A nanobody against a DUF2750 protein

The target was a DUF2750 domain-containing protein from a Porticoccaceae bacterium, and the sequence used may be just one domain of it. The binder was a 119-residue nanobody. All structures and binding effects described here were predicted, not measured, and could be mistaken.

Target sequence: MELLSDSFQENLDRLIVESLQLGCVWGLRDKSNNWAMVPSSLNNDIDVIPLWSAQKLASAVCNGQWNIYTPVAIDIEEFMDDWLPGMHSDLLLVGVNWNIDLQGEEIEPLDLLEEFEDELE

Starting nanobody: QVKLQESGGGLVQPGGSLRLSCASSVPVRDFRLMGWYRQAPGKQRELVAGIYRIGILNYADSVKGRFTISRDDAKNTVFLQMNSLTTEDTAVYYCNAQLIEGNTITDYWGQGTQVTVSS

Computed backbone of the complex, before any changes:
Amino acid sequence: MELLSDSFQENLDRLIVESLQLGCVWGLRDKSNNWAMVPSSLNNDIDVIPLWSAQKLASAVCNGQWNIYTPVAIDIEEFMDDWLPGMHSDLLLVGVNWNIDLQGEEIEPLDLLEEFEDELE
Amino acid sequence: QVKLQESGGGLVQPGGSLRLSCASSVPVRDFRLMGWYRQAPGKQRELVAGIYRIGILNYADSVKGRFTISRDDAKNTVFLQMNSLTTEDTAVYYCNAQLIEGNTITDYWGQGTQVTVSS
């Protein structure tokens, strides 16, 4: 598993391709089973749920104030069928393969769903 | 005509617990996000806890592990269980609910309930 790129497009492509290959995406949960999220850098009224294409990428951010989180897999069919439409309905965003400094881009859930669907054609 | 009614505030000693309730005049499942904010004297109002319609939870770092938000669709109510209270939790607690109306997010607020943590 190679280190993340500085390129948003490359990290997005990894999220799509690797998650389909592995059958899941990875989020972070604390001991109370809450998912990690932060306010969007573009609109503080909207939350972003960061997600990773591999467990090791998600584990790499579980330090400092985020040492309370543990990587948790979300099944890829559940993600595409339930999470992305539900997140869209609730105006939540996806953080795409954020690096160890929690830096990365945000994407709208239905745009991400379209990318997944395009890859499966 | 969204109306939110808080209850359950009061005076409690440090280390104690309180349970806040927020009853809604409309079904709680209609809101994008429901939750609790608090404002201490001289401070800005801050998020305490929220619950999205799809069930995802959001807590302020200062309350994680001590506070629990929950939603009861049948009772049309959102709850905040507050444990291990400290004097820093003293504030007016406001219920908040958000609807998506057209292109905007509209906030509705309760009147607030005072929580005072004091010896």

The site on the target took in the helical residues W83, G86, M87, S89 and D90, the strand residues D47, I49 and L92, and the loop residues N34, W35, M37, D45, I46, I68, Y69 and L91. It thus mixed hydrophobic side chains with acidic ones. The starting nanobody met it with R32 from CDR1, a run of CDR2 residues between Y52 and Y59, K64 from the framework, and I100 and I105 from CDR3. Numbering here is sequential along each chain and follows no antibody scheme. Each round made one or two substitutions in the best design so far and was judged against it.

1. With I54S in the nanobody's CDR2, the complex was predicted to form less readily. The isoleucine had rested against G86, M87 and D90 on the target's helix, while its backbone hydrogen-bonded to D90. The serine variant could not be placed on the target with confidence. A small polar side chain probably left too much of this patch uncovered.

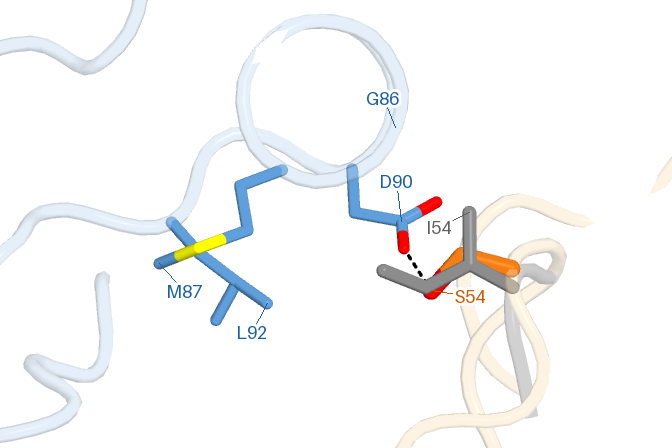
I54S beside target G86, M87, D90 and L92, with the old side chain in gray, the new one in orange and target residues in blue. Only one of the repeated predictions is pictured each time, with dashes for its possible hydrogen bonds; the description keeps to bonds found in a majority of the models.

2. Applied together in CDR2, R53K+I54V was predicted to be detrimental to binding. R53 had formed a salt bridge with the target's D90 and hydrogen bonds to the side chain and backbone of S89. Lysine kept the charge but had fewer hydrogen-bond donors, and valine offered the helix one carbon less than isoleucine. No reliable pose emerged, and either substitution could have been responsible.

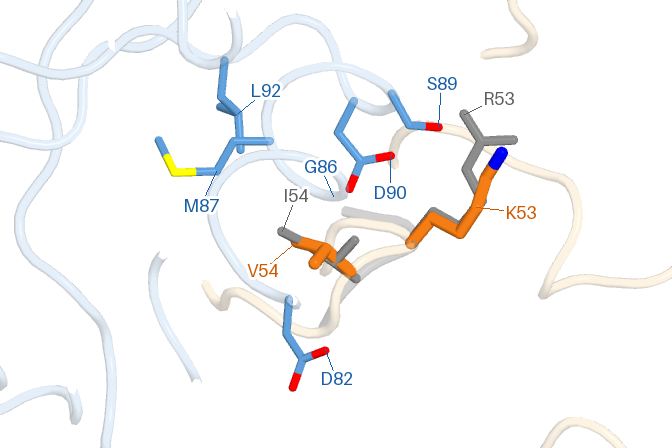
R53K+I54V near target G86, M87, S89 and D90.

3. R53T, on its own, gave a worse predicted binder. Threonine was too short and uncharged to reproduce the arginine's links to target S89 and D90, and it also put a branch right next to the CDR2 backbone. With the binding mode uncertain, the lost contacts could not be told apart from an effect on the loop's shape. The starting design stayed in place.

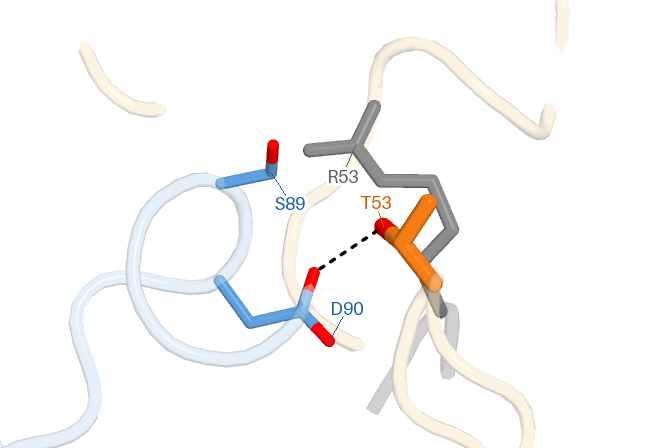
R53T with target S89 and D90.

4. I56L in CDR2, compared with the best design so far, produced tighter predicted binding. Isoleucine had lain against the target's W35 and W83. Leucine kept both and also reached I49, although the nanobody's I54 lost touch with M87. Leucine branches one carbon farther from the backbone, which may have suited this hydrophobic patch better. I56L was carried forward.

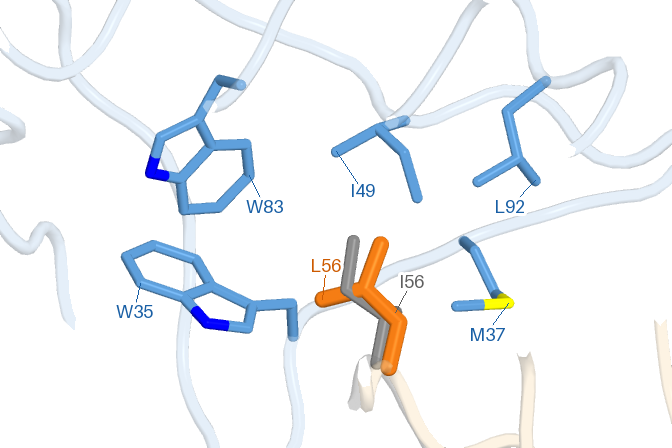
I56L among target W35, M37, I49, W83 and L92.

5. Once CDR2 carried L56S+Y59D, the complex was expected to form far less readily. L56 had covered the target's W35, I49 and W83, and Y59 had leaned on N34. The variant had no dependable pose. Serine removed most of a hydrophobic side chain, and aspartate brought negative charge toward an acidic protein. Both were plausible costs, but this round could not separate them.

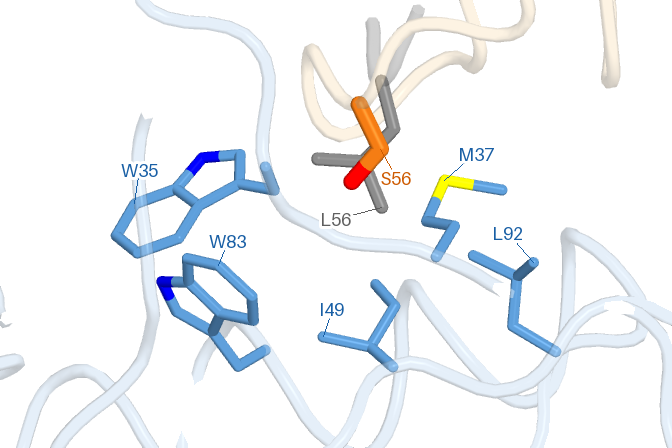
L56S with target W35, M37, I49, W83 and L92.

6. N103G, in CDR3, was predicted to be beneficial for binding. Neither the asparagine nor the glycine made lasting contact with the target, so direct contacts did not explain the gain. Elsewhere, the nanobody's I54 regained its packing against M87. Glycine might have let the loop settle differently, though that was only a guess. N103G joined I56L in the best design so far.

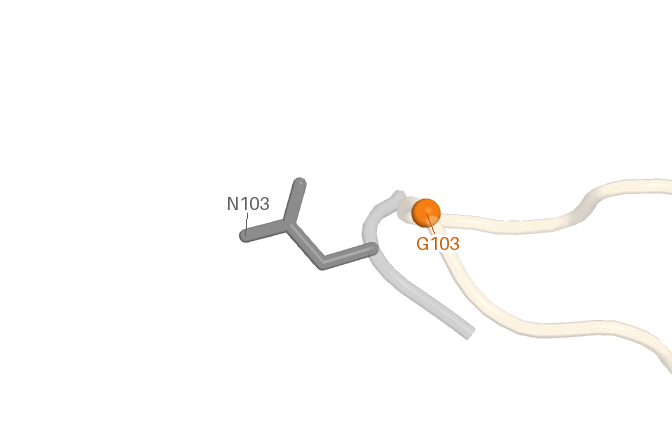
N103G, with no target residue close enough to be drawn.

7. L57W+Y59V in CDR2 made for a worse binder in the prediction. L57 had only grazed the target's N34, W35 and M37, whereas tryptophan settled against S32 and N34. Valine all but gave up the tyrosine's contact with N34.

The effects spread along the interface. The nanobody's R32 gained a hydrogen bond to the backbone of target D45, and its N58 met N34, but R53 lost its bond to the S89 side chain and L56 lost I49. The new contacts apparently did not make up for the old ones, and the pair was dropped.

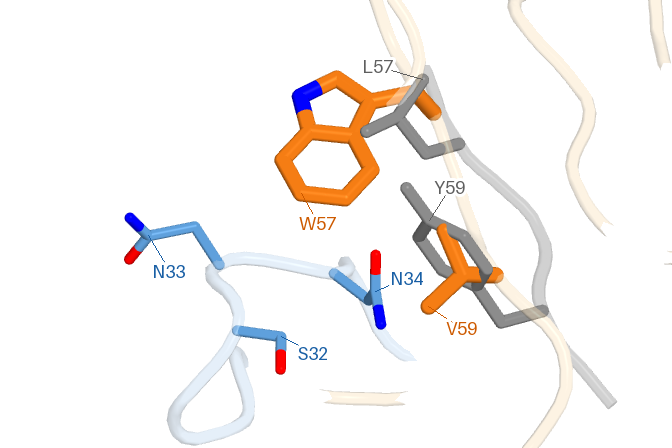
L57W+Y59V next to target S32, N33 and N34.

8. I54N, set against the best design so far, produced much looser computed binding. The isoleucine's packing on target G86, M87 and D90 gave way to a complex that could not be modelled with confidence. Asparagine is close to isoleucine in size, so this result, taken with I54S, suggested that the position needed nonpolar character as well as bulk.

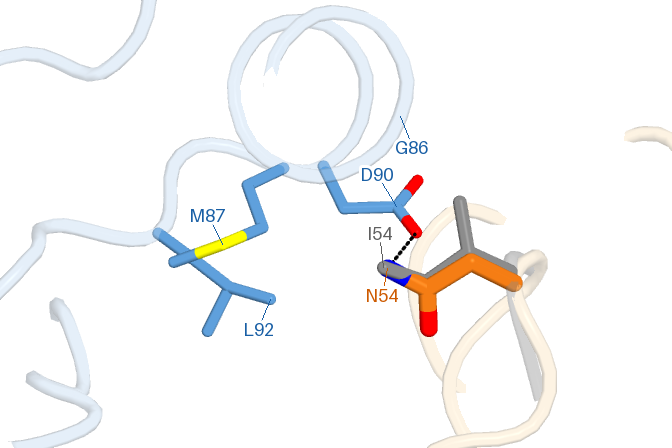
I54N facing target G86, M87, D90 and L92.

9. With Y52N in CDR2, the complex was predicted to form much less readily. The tyrosine had packed against the target's M37, D47, D90 and L92 and hydrogen-bonded to D47, linking the hydrophobic and acidic parts of the site. No trustworthy pose was found for the variant. Asparagine can make hydrogen bonds too, but it probably lacked both the reach and the broad ring surface needed here.

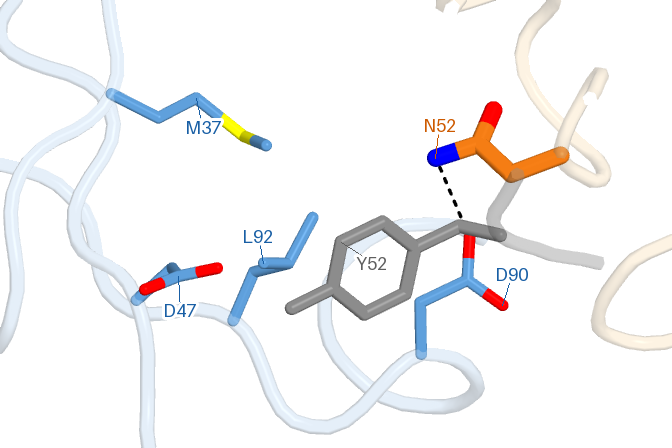
Y52N amid target M37, D47, D90 and L92.

10. Applied to this nanobody, I54M was predicted to be highly beneficial for binding. Methionine kept the isoleucine's packing on target G86, M87 and D90, along with the backbone hydrogen bond to D90, and added contact with W83. Its longer, unbranched and flexible side chain seemed able to follow the helix out to the tryptophan while remaining nonpolar. Because W83 also touched the nanobody's L56, the two CDR2 residues now covered a shared hydrophobic patch. I54M was kept.

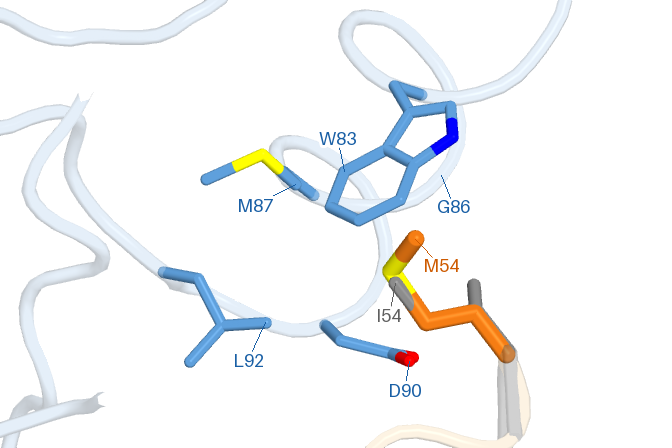
I54M alongside target W83, G86, M87, D90 and L92.

11. R53P yielded a far worse predicted binder. Besides its side-chain links to target S89 and D90, R53 had hydrogen-bonded to D90 through its own backbone. Proline has no backbone NH to donate and tightly restricts the local conformation. The variant's placement was uncertain, but a disturbed CDR2 backbone was a likely cause.

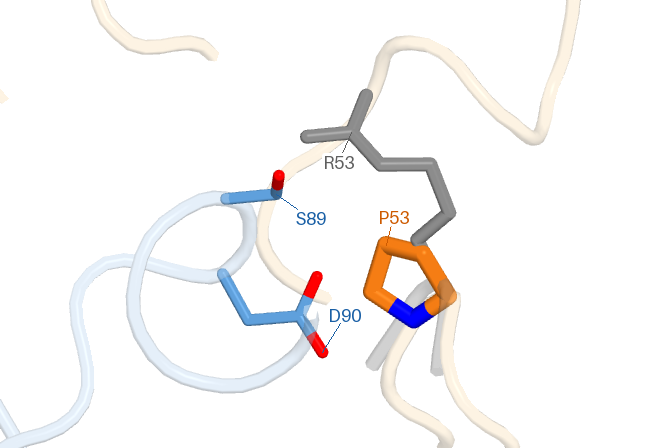
R53P close to target S89 and D90.

12. Y52F, compared with the best design so far, produced looser predicted binding. The ring still sat on the target's M37 and L92, but the hydrogen bond to D47 disappeared, as did the packing against D47 and D90. Since the two residues differ only by a hydroxyl, this was a clean test of that group. Together with the larger drop for Y52N, it implied that both ring and hydroxyl contributed.

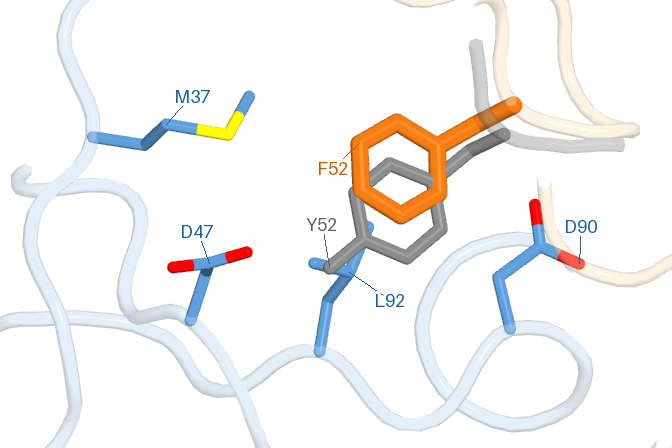
Y52F with target M37, D47, D90 and L92.

13. After M54R, the complex was expected to form far less readily. Methionine had lain along the target's W83, G86, M87 and D90, and the arginine variant found no convincing pose. A long, positively charged side chain might look attractive near an aspartate, but here it probably put charge onto a largely nonpolar surface. Length alone did not seem to account for methionine's advantage.

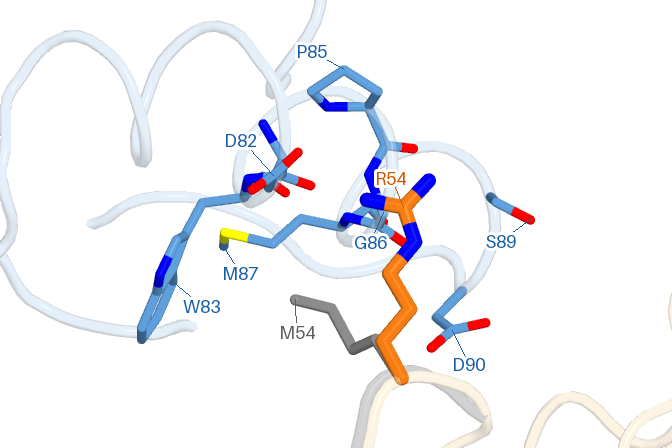
M54R laid onto the earlier design's pose, near target W83, G86, M87, S89 and D90.

14. R53G was predicted to be roughly neutral for binding. Glycine gave up the salt bridge with target D90 and the hydrogen bonds to S89, keeping only the backbone hydrogen bond to D90. The arginine's side-chain contacts were therefore less important than they looked, or were offset by the freedom glycine gave the loop.

This put the earlier rounds in a different light. Threonine and proline may have hurt by constraining the backbone more than by removing a charge, and the lysine had never been tested without I54V. With no clear gain from glycine, R53 stayed.

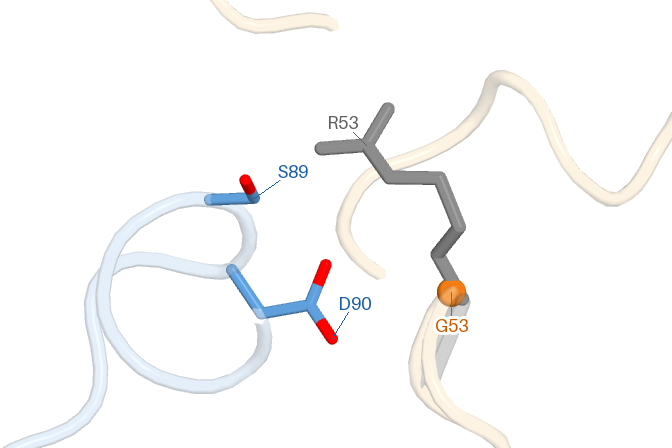
R53G beside target S89 and D90.

15. L56G resulted in a much worse binder, by prediction. It removed the whole side chain that had covered the target's W35, I49 and W83, and the nanobody no longer had a well-defined position. Unlike position 53, this one appeared to depend on its side chain. The result also showed that stripping L56 could be costly by itself, in keeping with L56S+Y59D.

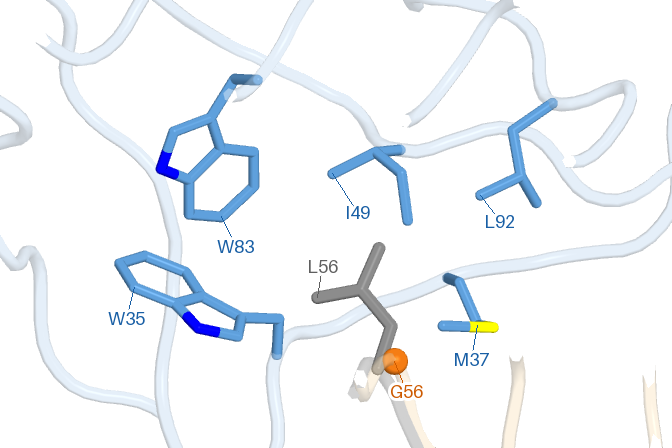
L56G laid onto the earlier design's pose, with target W35, M37, I49, W83 and L92.

16. N58K+G102A, measured against the best design so far in the same computed comparison, produced tighter predicted binding. In CDR2, N58 had been resting on the target's M37 and, by this stage, hydrogen-bonding to D47. Lysine kept the M37 contact and formed a salt bridge with D47, a natural job for a hydrocarbon stem with a charged tip. In CDR3, position 102 made no persistent contact as either glycine or alanine.

The nanobody's R32 also gained a hydrogen bond to the backbone of target D45. The salt bridge was the most visible explanation, but neither substitution was tried alone, so the credit belonged to the pair. Both were carried forward.

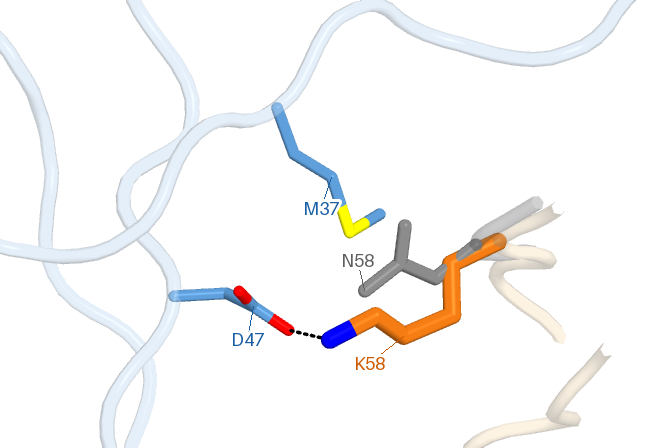
N58K with target M37 and D47.

17. With R32Y in CDR1, the complex was predicted to form much less readily. Arginine had hydrogen-bonded to the backbone of the target's D45, D90 and L91 while packing against D90 and L91. Tyrosine preserved the packing but none of those bonds. A single hydroxyl on a rigid ring presumably could not replace a guanidinium group, which can donate to several backbone carbonyls at once. R32 was retained.

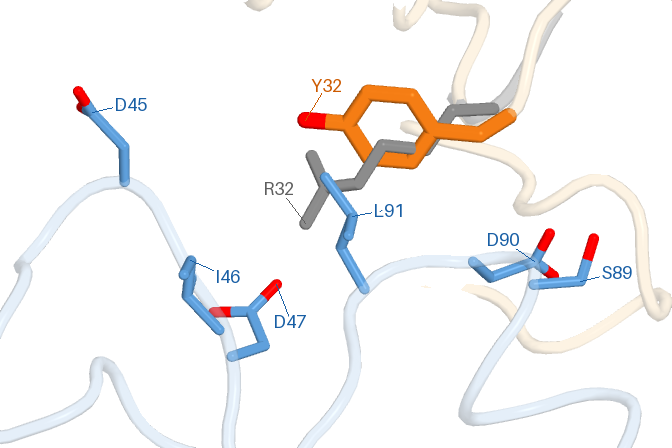
R32Y near target D45, D47, D90 and L91.

The best design overall was the one from round 16, carrying I54M+I56L+N58K+G102A+N103G. It was predicted to bind far better than the starting nanobody, with a confidently modelled interface. In that model, L56 touched the target's W35 and W83 but no longer I49, and the starting hydrogen bond from the nanobody's K64 to target Y69 was absent.

Final nanobody: QVKLQESGGGLVQPGGSLRLSCASSVPVRDFRLMGWYRQAPGKQRELVAGIYRMGLLKYADSVKGRFTISRDDAKNTVFLQMNSLTTEDTAVYYCNAQLIEAGTITDYWGQGTQVTVSS

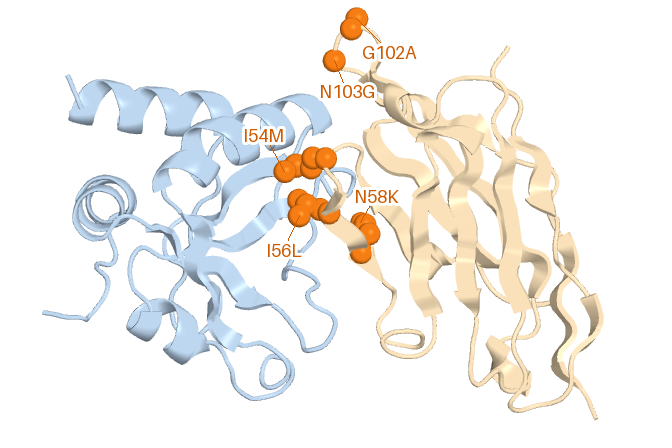
The whole final complex, with the target in pale blue, the nanobody in pale orange and the side chains that differ from the start as orange spheres.

Against this target, the predictions favored an interface carried by CDR2 and supported by R32 in CDR1. The hydrophobic patch called for nonpolar side chains of the right shape: methionine at nanobody position 54, lying along target W83, G86 and M87, and leucine at 56, against W35 and W83. Position 52 did best as tyrosine, with its ring on M37 and L92 and its hydroxyl toward D47. Position 32 did best as arginine, bonding to the backbone of D45, D90 and L91.

At position 53, arginine and glycine served about equally, and both kept the backbone bond to target D90. Lysine at 58, paired with target D47, was favored in combination with alanine at 102, and glycine was favored at 103 for reasons the contacts left open. The nanobody's Y59 on N34, and I100 and I105 on L91, completed the interface but were never tested singly. The predictions argued against polar or charged residues at 54, a truncated side chain at 56, threonine or proline at 53, and giving up the side-chain hydrogen bonds at 32 or 52.